# Sequence changes in a nanobody against a Xylella fastidiosa Hpt domain-containing protein

The target was an Hpt domain-containing protein from Xylella fastidiosa.

Target sequence: MFKGDAAKLVTQLQESVARQQANLLSQAADTLKSSSANVGALALSDAARRIESAAHSGDTKLADTMVALLFTEYERVKSAWGLKIAHRSSTE

Starting nanobody, numbered sequentially along the chain: QVQLQESGGGLVQAGGSLRLSCAASGNISSLYLLGWYRQAPGKEREFVAAITYRGNAGYADSVKGRFTISRDNAKNTVYLQMNSLKPEDTAVYYCASLIGDYWGQGTQVTVSS

Co-folded model of the target and the binder:
């Protein structure tokens, strides 16, 4: 659930930055911030919070800078879940 | 819709350098965030670096300070400059468009000790 939802939110976030759509960016960042915090991915949640803040101020250049950081954190989370999921299903 | 073609892989001694290239084509949204991943034998594919259209980059901890991602938007080409290579860097390196989940065929990098 979170993995699929997070991938969609990261895609929406990146598209919103690329298209300079501050409202959509803020909405995706806010949702990702909360979803990440709920599963304990705190560095990802903080990166999303920073993008949400940049979107509210209309600072799309700052938001672009933070996209690289957010994506790096998302990749760390994705890798950690892949390992955990694989180990739970390792008998297959 | 998106096409990615890597080049520049090869065999290099530890401590050496290589520069990978990725020729990309596609719409601007799909090419906004481009990156490099790698997969060593018996391991899962891992993130190496990504770069936004505006040139802002992020790196995996294992390559920070040694690898530099860059892009030339006029040529739609992304580069990975790999310095201070270690045997642990041996892998197939893939170029990727991170919106839309598009991947190249990969280029082999082998670092001998």
């Amino acid at each position: 659930m979170f993995k699929g939802d997070a991938a969609k939110l990261v895609t929406q976030l990146q598209e919103s930055v690329a298209r300079q759509q501050a409202n959509l960016l803020s909405q995706a960042a806010d949702t990702l911030k909360s979803s990440s915090a709920n599963v304990g991915a705190l560095a990802l949640s903080d990166a999303a919070r920073r993008i949400e803040s940049a979107a509210h101020s209309g600072d799309t250049k700052l938001a672009d800078t933070m996209v690289a950081l957010l994506f790096t954190e998302y990749e760390r989370v994705k890798s950690a879940w892949g390992l955990k999921i694989a180990h739970r299903s390792s008998t297959e | 819709q998106v096409q990615l073609q890597e080049s520049g892989g090869g065999l290099v001694q530890a401590g050496g350098s290589l520069r990978l290239s990725c020729a990309a084509s596609g719409n601007i949204s799909s090419l906004y965030l481009l990156g490099w991943y790698r997969q060593a034998p018996g391991k899962e594919r891992e993130f190496v670096a990504a770069i936004t259209y505006r040139g802002n980059a992020g790196y995996a901890d294992s390559v920070k300070g040694r690898f530099t991602i860059s892009r030339d938007n006029a040529k739609n080409t992304v580069y990975l400059q790999m310095n201070s290579l270690k045997p642990e860097d041996t892998a197939v390196y893939y170029c990727a468009s991170l919106i839309g989940d598009y991947w190249g065929q990969g280029t082999q990098v082998t670092v001998s000790s």

All structures and binding outcomes described here were predicted by computation, not measured.

1. With N56D, in CDR2, the nanobody was predicted to bind far more weakly than the starting design. The binder's Asn56 had hydrogen-bonded to the target's Asp64 and packed against its Thr65, whereas the Asp version could not be placed on the target with confidence. Asparagine and aspartate are nearly the same shape, but aspartate carries a negative charge and lacks the amide hydrogens that can be donated to a carboxylate. The change probably turned an attraction to Asp64 into a repulsion. The starting design remained the running best.

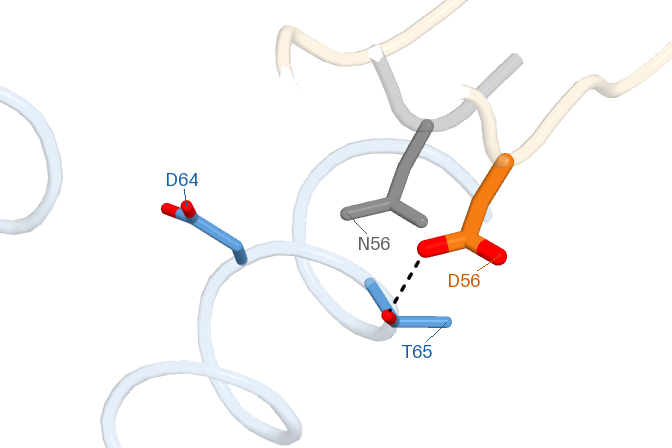
N56D is shown with the target's Asp64 and Thr65, with the old side chain in gray, the new one in orange and target residues in blue. The close-ups each come from a single predicted structure, whose polar contacts are dashed; a bond that most other predictions lack is treated as absent in the text.

2. G58E, also in CDR2, ranked far lower than the running best. The binder's Gly58 had only grazed the target's Ala68 and Thr72, and with Glu there no reliable binding pose emerged. Light contact does not always mean spare room, because glycine can lie close to a helix precisely by having no side chain. A long, charged one may not have fitted, and the change was dropped.

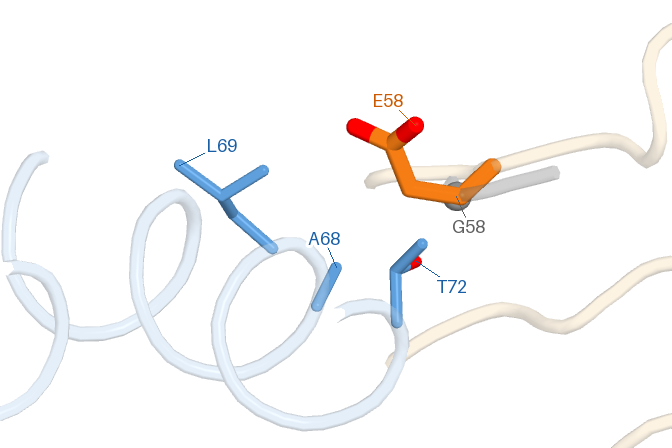
G58E is shown with the target's Ala68, Leu69 and Thr72.

3. R54F left predicted affinity about the same. In CDR2, the binder's Arg54 had packed against the target's Asp64, and Phe did likewise, while the binder's Tyr32 picked up a contact with the target's Val67. An arginine near an aspartate can suggest a salt bridge, but none had been modelled here, which may be why the positive charge was dispensable. The running best kept Arg54.

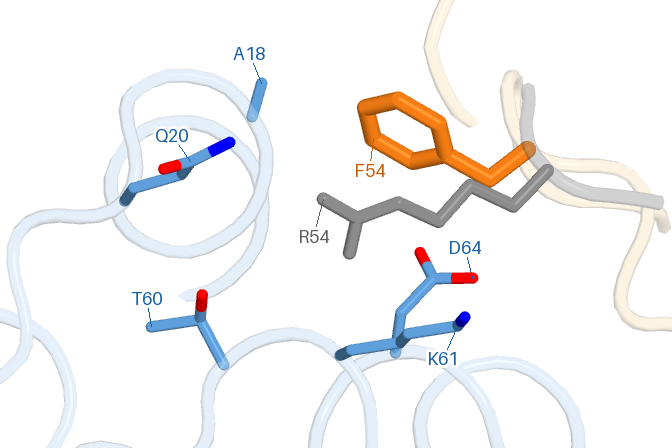
R54F is shown with the target's Ala18, Gln20, Thr60, Lys61 and Asp64.

4. Predicted affinity fell with G58T. In place of glycine's faint contact with the target's Ala68 and Thr72, there was again no trustworthy pose. Threonine is smaller than glutamate and uncharged, and the penalty was milder than in design 2, but charge alone could not account for both results. Crowding, or the loss of glycine's backbone freedom, seemed the likelier common cause. Gly58 stayed.

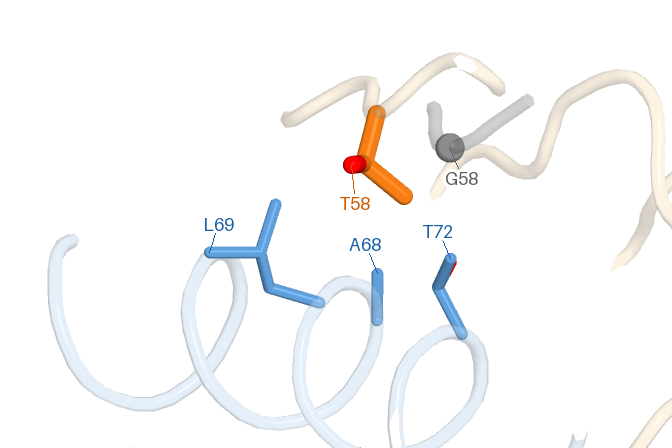
G58T is shown with the target's Ala68, Leu69 and Thr72.

5. S29T, in CDR1, was predicted to bind more tightly than the running best. The binder's Ser29 had scarcely reached the target's Arg19, whereas Thr packed against it. Threonine keeps serine's hydroxyl and adds a methyl group, and that small addition plausibly closed a gap against the long arginine side chain without giving up polarity. This design became the running best.

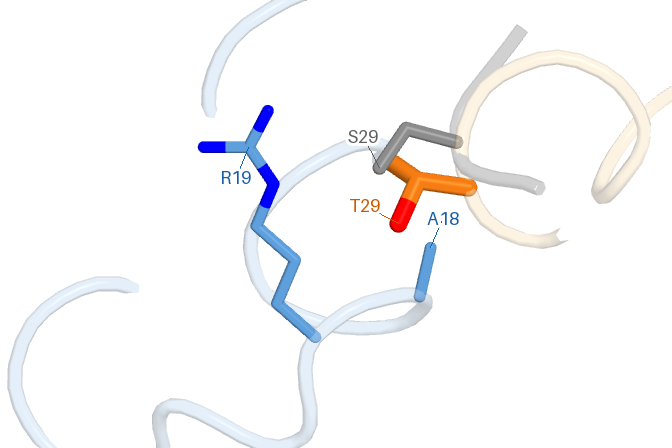
S29T is shown with the target's Ala18 and Arg19.

6. Y59I made no appreciable difference to the ranking. Both Tyr and Ile at this CDR2 position merely brushed the target's Thr72. With so little contact, trading an aromatic ring for a branched aliphatic side chain apparently gave the target little to respond to. The running best, with Thr29 and Tyr59, was unchanged.

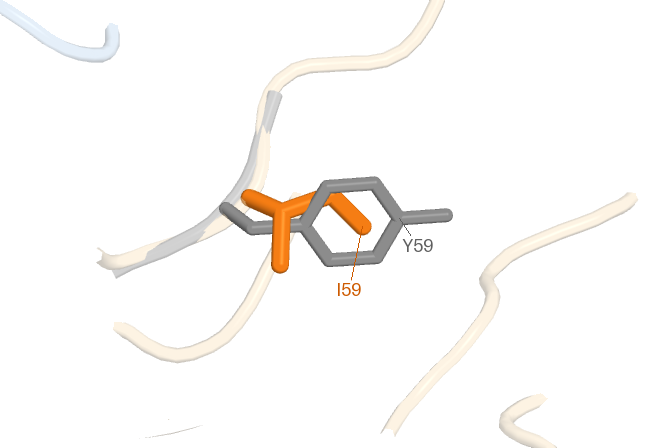
Y59I is shown alone, as no target residue was close enough to be drawn.

7. When N56D was made on the binder carrying Thr29, predicted affinity decreased sharply. The binder's Asn56 had still been hydrogen-bonded to the target's Asp64 and resting on its Thr65, and Asp once more left the pose uncertain. The improvement in CDR1 evidently could not offset what was probably a repulsion between carboxylates at CDR2. Asn56 was retained.

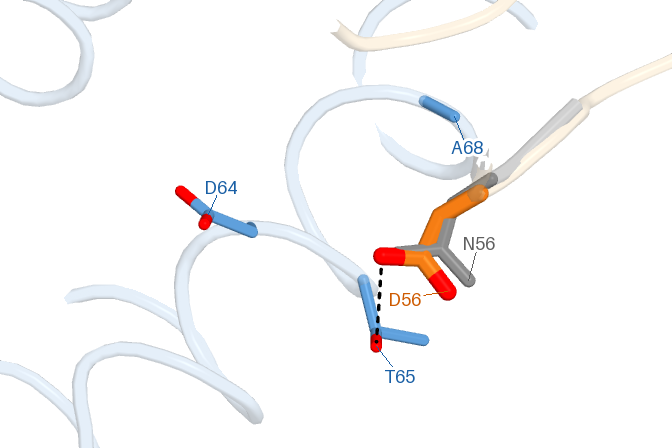
N56D is shown with the target's Asp64, Thr65 and Ala68.

8. I99T, in CDR3, raised predicted affinity. The binder's Ile99 had packed on the target's Gln14 and Glu15, while Thr only skimmed its Thr11 and Gln14. Elsewhere, the binder's Ala50 lost its contact with the target's Phe71, and the binder's Arg54 came to lie against the target's Lys61, bringing like charges together. These contacts did not explain the gain. One possibility is that a small polar side chain suited this polar patch better than a hydrophobic one. The design became the running best, now carrying S29T+I99T.

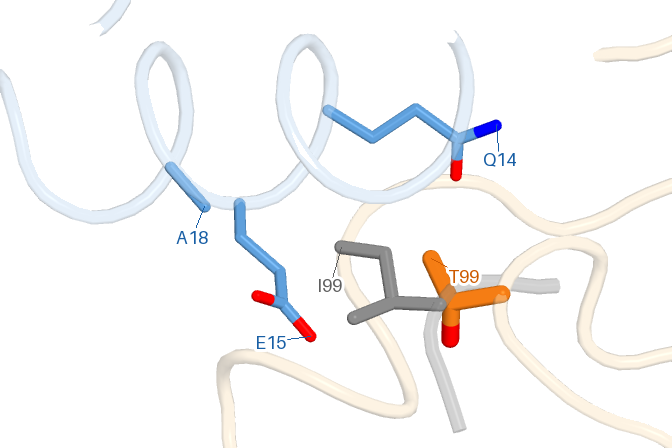
I99T is shown with the target's Gln14, Glu15 and Ala18.

9. The design with G58D ranked far below the running best. Glycine had sat lightly against the target's Ala68 and Thr72, and the Asp version yielded no dependable pose. Glu, Thr and Asp had now all lowered the ranking here, the acidic ones most. That pattern suggested a position with little tolerance for a side chain and an extra cost for negative charge, although without a firm pose the cause remained an inference. The change was discarded.

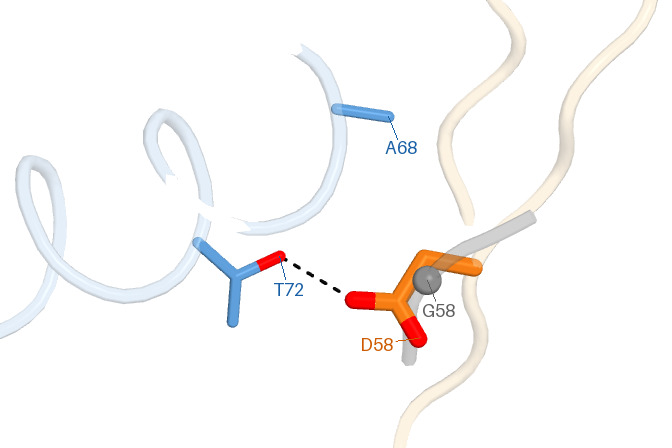
G58D is shown with the target's Ala68 and Thr72.

10. Predicted affinity increased with R54G. The binder's Arg54 had been packed against the target's Lys61 and Asp64, with its positive charge close to that of the lysine. Gly removed that pairing and kept only a slight touch on Asp64. In CDR1, the binder's Thr29 gained a hydrogen bond to the target's Arg19, and the binder's Tyr32 gained packing on the target's Gln14.

Relief of repulsion may have helped, but Phe had also removed the charge, to no benefit, in design 3, before the Lys61 contact appeared. Losing bulk may therefore have mattered too, by letting the loops settle. R54G joined the running best.

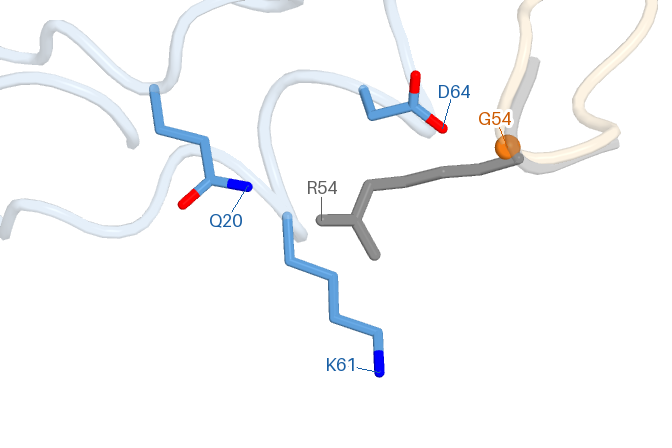
R54G is shown with the target's Gln20, Lys61 and Asp64.

11. With Y53R, in CDR2, the binder was predicted to bind more tightly. Its Tyr53 had made no consistent contact with the target, whereas Arg formed a hydrogen bond to the backbone of the target's Ala18. Arginine is long and flexible and ends in hydrogen-bond donors, which suits it to reaching a backbone carbonyl. The gain probably came from putting an idle position to use. This became the running best, carrying S29T+Y53R+R54G+I99T.

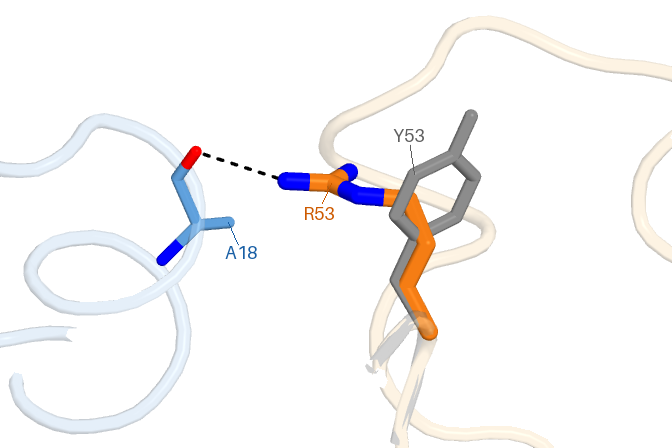
Y53R is shown with the target's Ala18.

12. N56H ranked lower than the running best. Like the binder's Asn56, His hydrogen-bonded to the target's Asp64 and packed on its Thr65, so the contacts alone did not account for the decline. Histidine can donate a hydrogen bond, which may be why it cost less than aspartate, but its larger, rigid ring may have fitted less comfortably than the amide. Asn56 was kept.

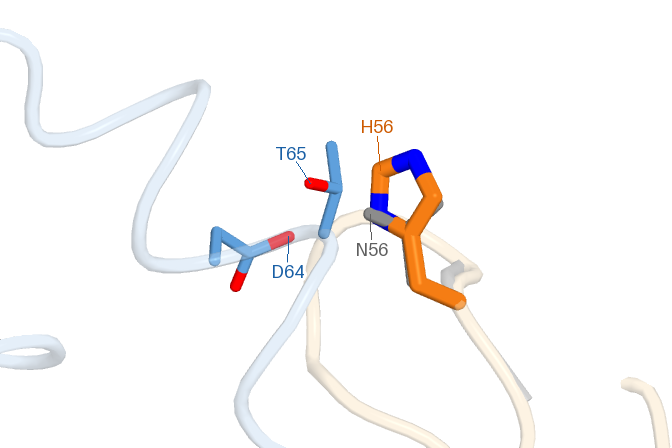
N56H is shown with the target's Asp64 and Thr65.

13. Predicted affinity dropped steeply with T29F. The binder's Thr29 had packed on the target's Glu15 and hydrogen-bonded to its Arg19, but Phe made no lasting contact and the whole pose shifted. The binder's Tyr32 lost its packing on the target's Val17 and Ala18 and its hydrogen bond to Asp64. New contacts from the binder's Thr52, Asn56 and Thr99 to the target's Ala68, Thr65 and Thr11, respectively, did not compensate.

Set beside design 5, this suggested that position 29 had room for an extra methyl group but was poorly suited to a large ring with no hydroxyl. The running best kept Thr29.

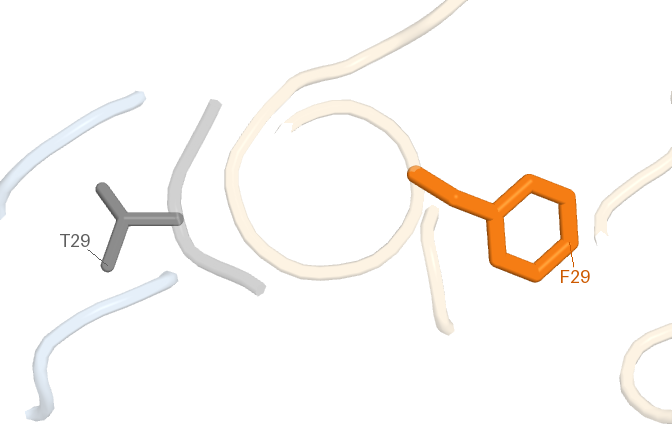
T29F is shown with the old binder laid onto the new pose, and no target residue was close enough to be drawn.

14. Y32D, in CDR1, was predicted to bind much more weakly. The binder's Tyr32 had packed against the target's Gln14, Val17, Ala18, Asp64 and Val67 and hydrogen-bonded to Asp64. Asp kept only the packing on Gln14 and Ala18, though it formed a salt bridge with the target's Arg19. The binder's Ala50 regained contact with the target's Phe71, but the binder's Thr29 and Phe47 lost their packing on the target's Glu15 and Thr72, respectively.

An exposed salt bridge was apparently a poor exchange for a ring that covered nonpolar surface and linked separate helical stretches of the target. Tyr32 stayed in place.

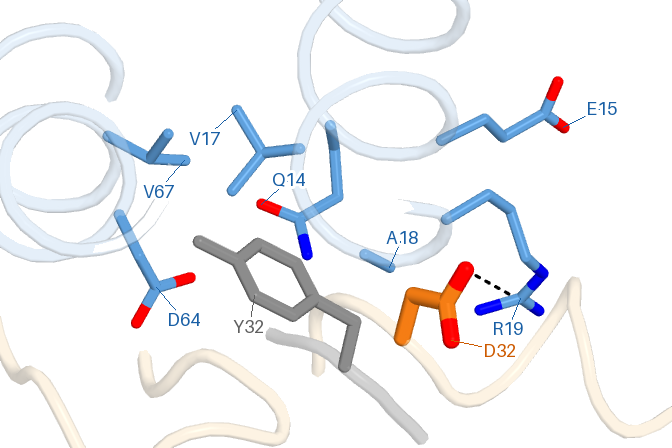
Y32D is shown with the target's Gln14, Glu15, Val17, Ala18, Arg19, Asp64 and Val67.

15. L31E caused a large decrease in predicted affinity. Neither Leu nor Glu at this CDR1 position held a steady contact with the target, so the effect appeared to be indirect. The binder's Thr29 no longer packed on the target's Glu15, its Leu33 no longer packed on the target's Gln14, and its Thr99 lost a hydrogen bond to that same glutamine. Leu31 may have supported the loop shape that presented its neighbours, a role a charged side chain would fill poorly. The change was not carried forward.

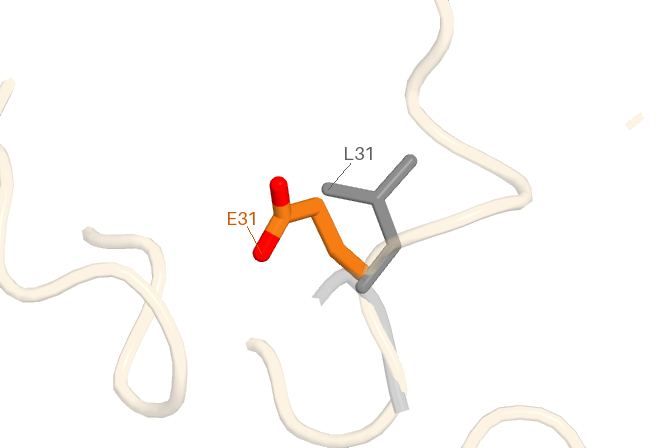
L31E is shown alone, with no target residue near enough to be drawn.

16. T52N, in CDR2, lowered predicted affinity. The binder's Thr52 had hydrogen-bonded to the target's Asp64 and packed on both Asp64 and Val67. Asn hydrogen-bonded to the side chain and backbone of Asp64, but the packing disappeared, as did the hydrogen bond from the binder's Asn56 to that aspartate. Threonine probably suited the site because it offered a hydroxyl to the acid and a methyl group to the valine without displacing Asn56. The running best was unchanged.

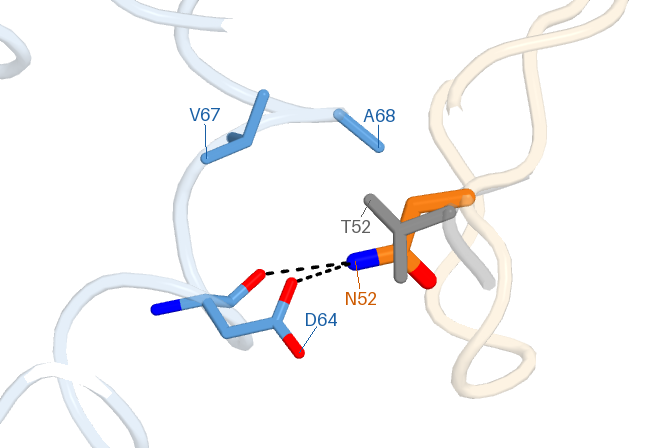
T52N is shown with the target's Asp64, Val67 and Ala68.

The best design overall was design 11, carrying S29T+Y53R+R54G+I99T. It ranked far higher than the starting nanobody, and its interface was predicted with confidence.

Final sequence: QVQLQESGGGLVQAGGSLRLSCAASGNITSLYLLGWYRQAPGKEREFVAAITRGGNAGYADSVKGRFTISRDNAKNTVYLQMNSLKPEDTAVYYCASLTGDYWGQGTQVTVSS

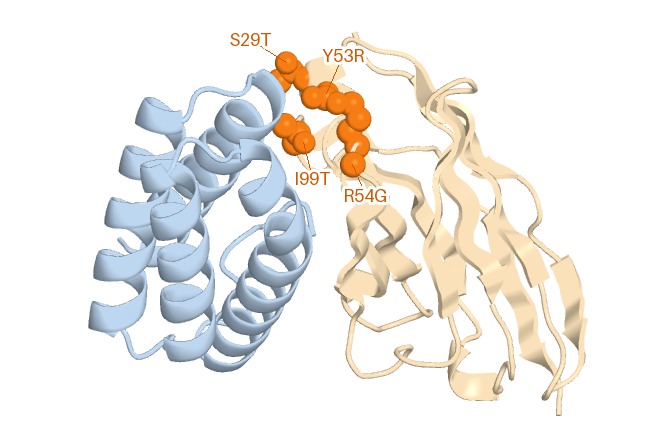
The whole final complex is shown with the target in pale blue, the binder in pale orange and the side chains that differ from the start as orange spheres.

The predictions favored a binder that surrounded the target's Asp64 with neutral hydrogen-bond donors of the right size: Tyr32, Thr52 and Asn56. Tyr32 also supplied a ring for the target's Val17, Ala18 and Val67. Along the target's Gln14 to Arg19 stretch, small hydroxyl-bearing side chains were preferred, with the binder's Thr29 hydrogen-bonded to Arg19 and its Thr99 to Gln14, while the long Arg53 reached the backbone of Ala18.

The rest of the modelled interface rested on positions that were never varied. The binder's hydrophobic Leu33, Phe47 and Leu98 packed on the target's Phe71, its Tyr37 hydrogen-bonded to the target's Glu75, and its Asp61 formed a salt bridge with the target's Arg76.

Away from these contacts, the predictions favored glycine at binder positions 54 and 58 and leucine at 31. They disfavored acidic side chains at 31, 32, 56 and 58, bulky rings at 29 and 56, and trading the packing of Tyr32 or Thr52 for a new polar contact.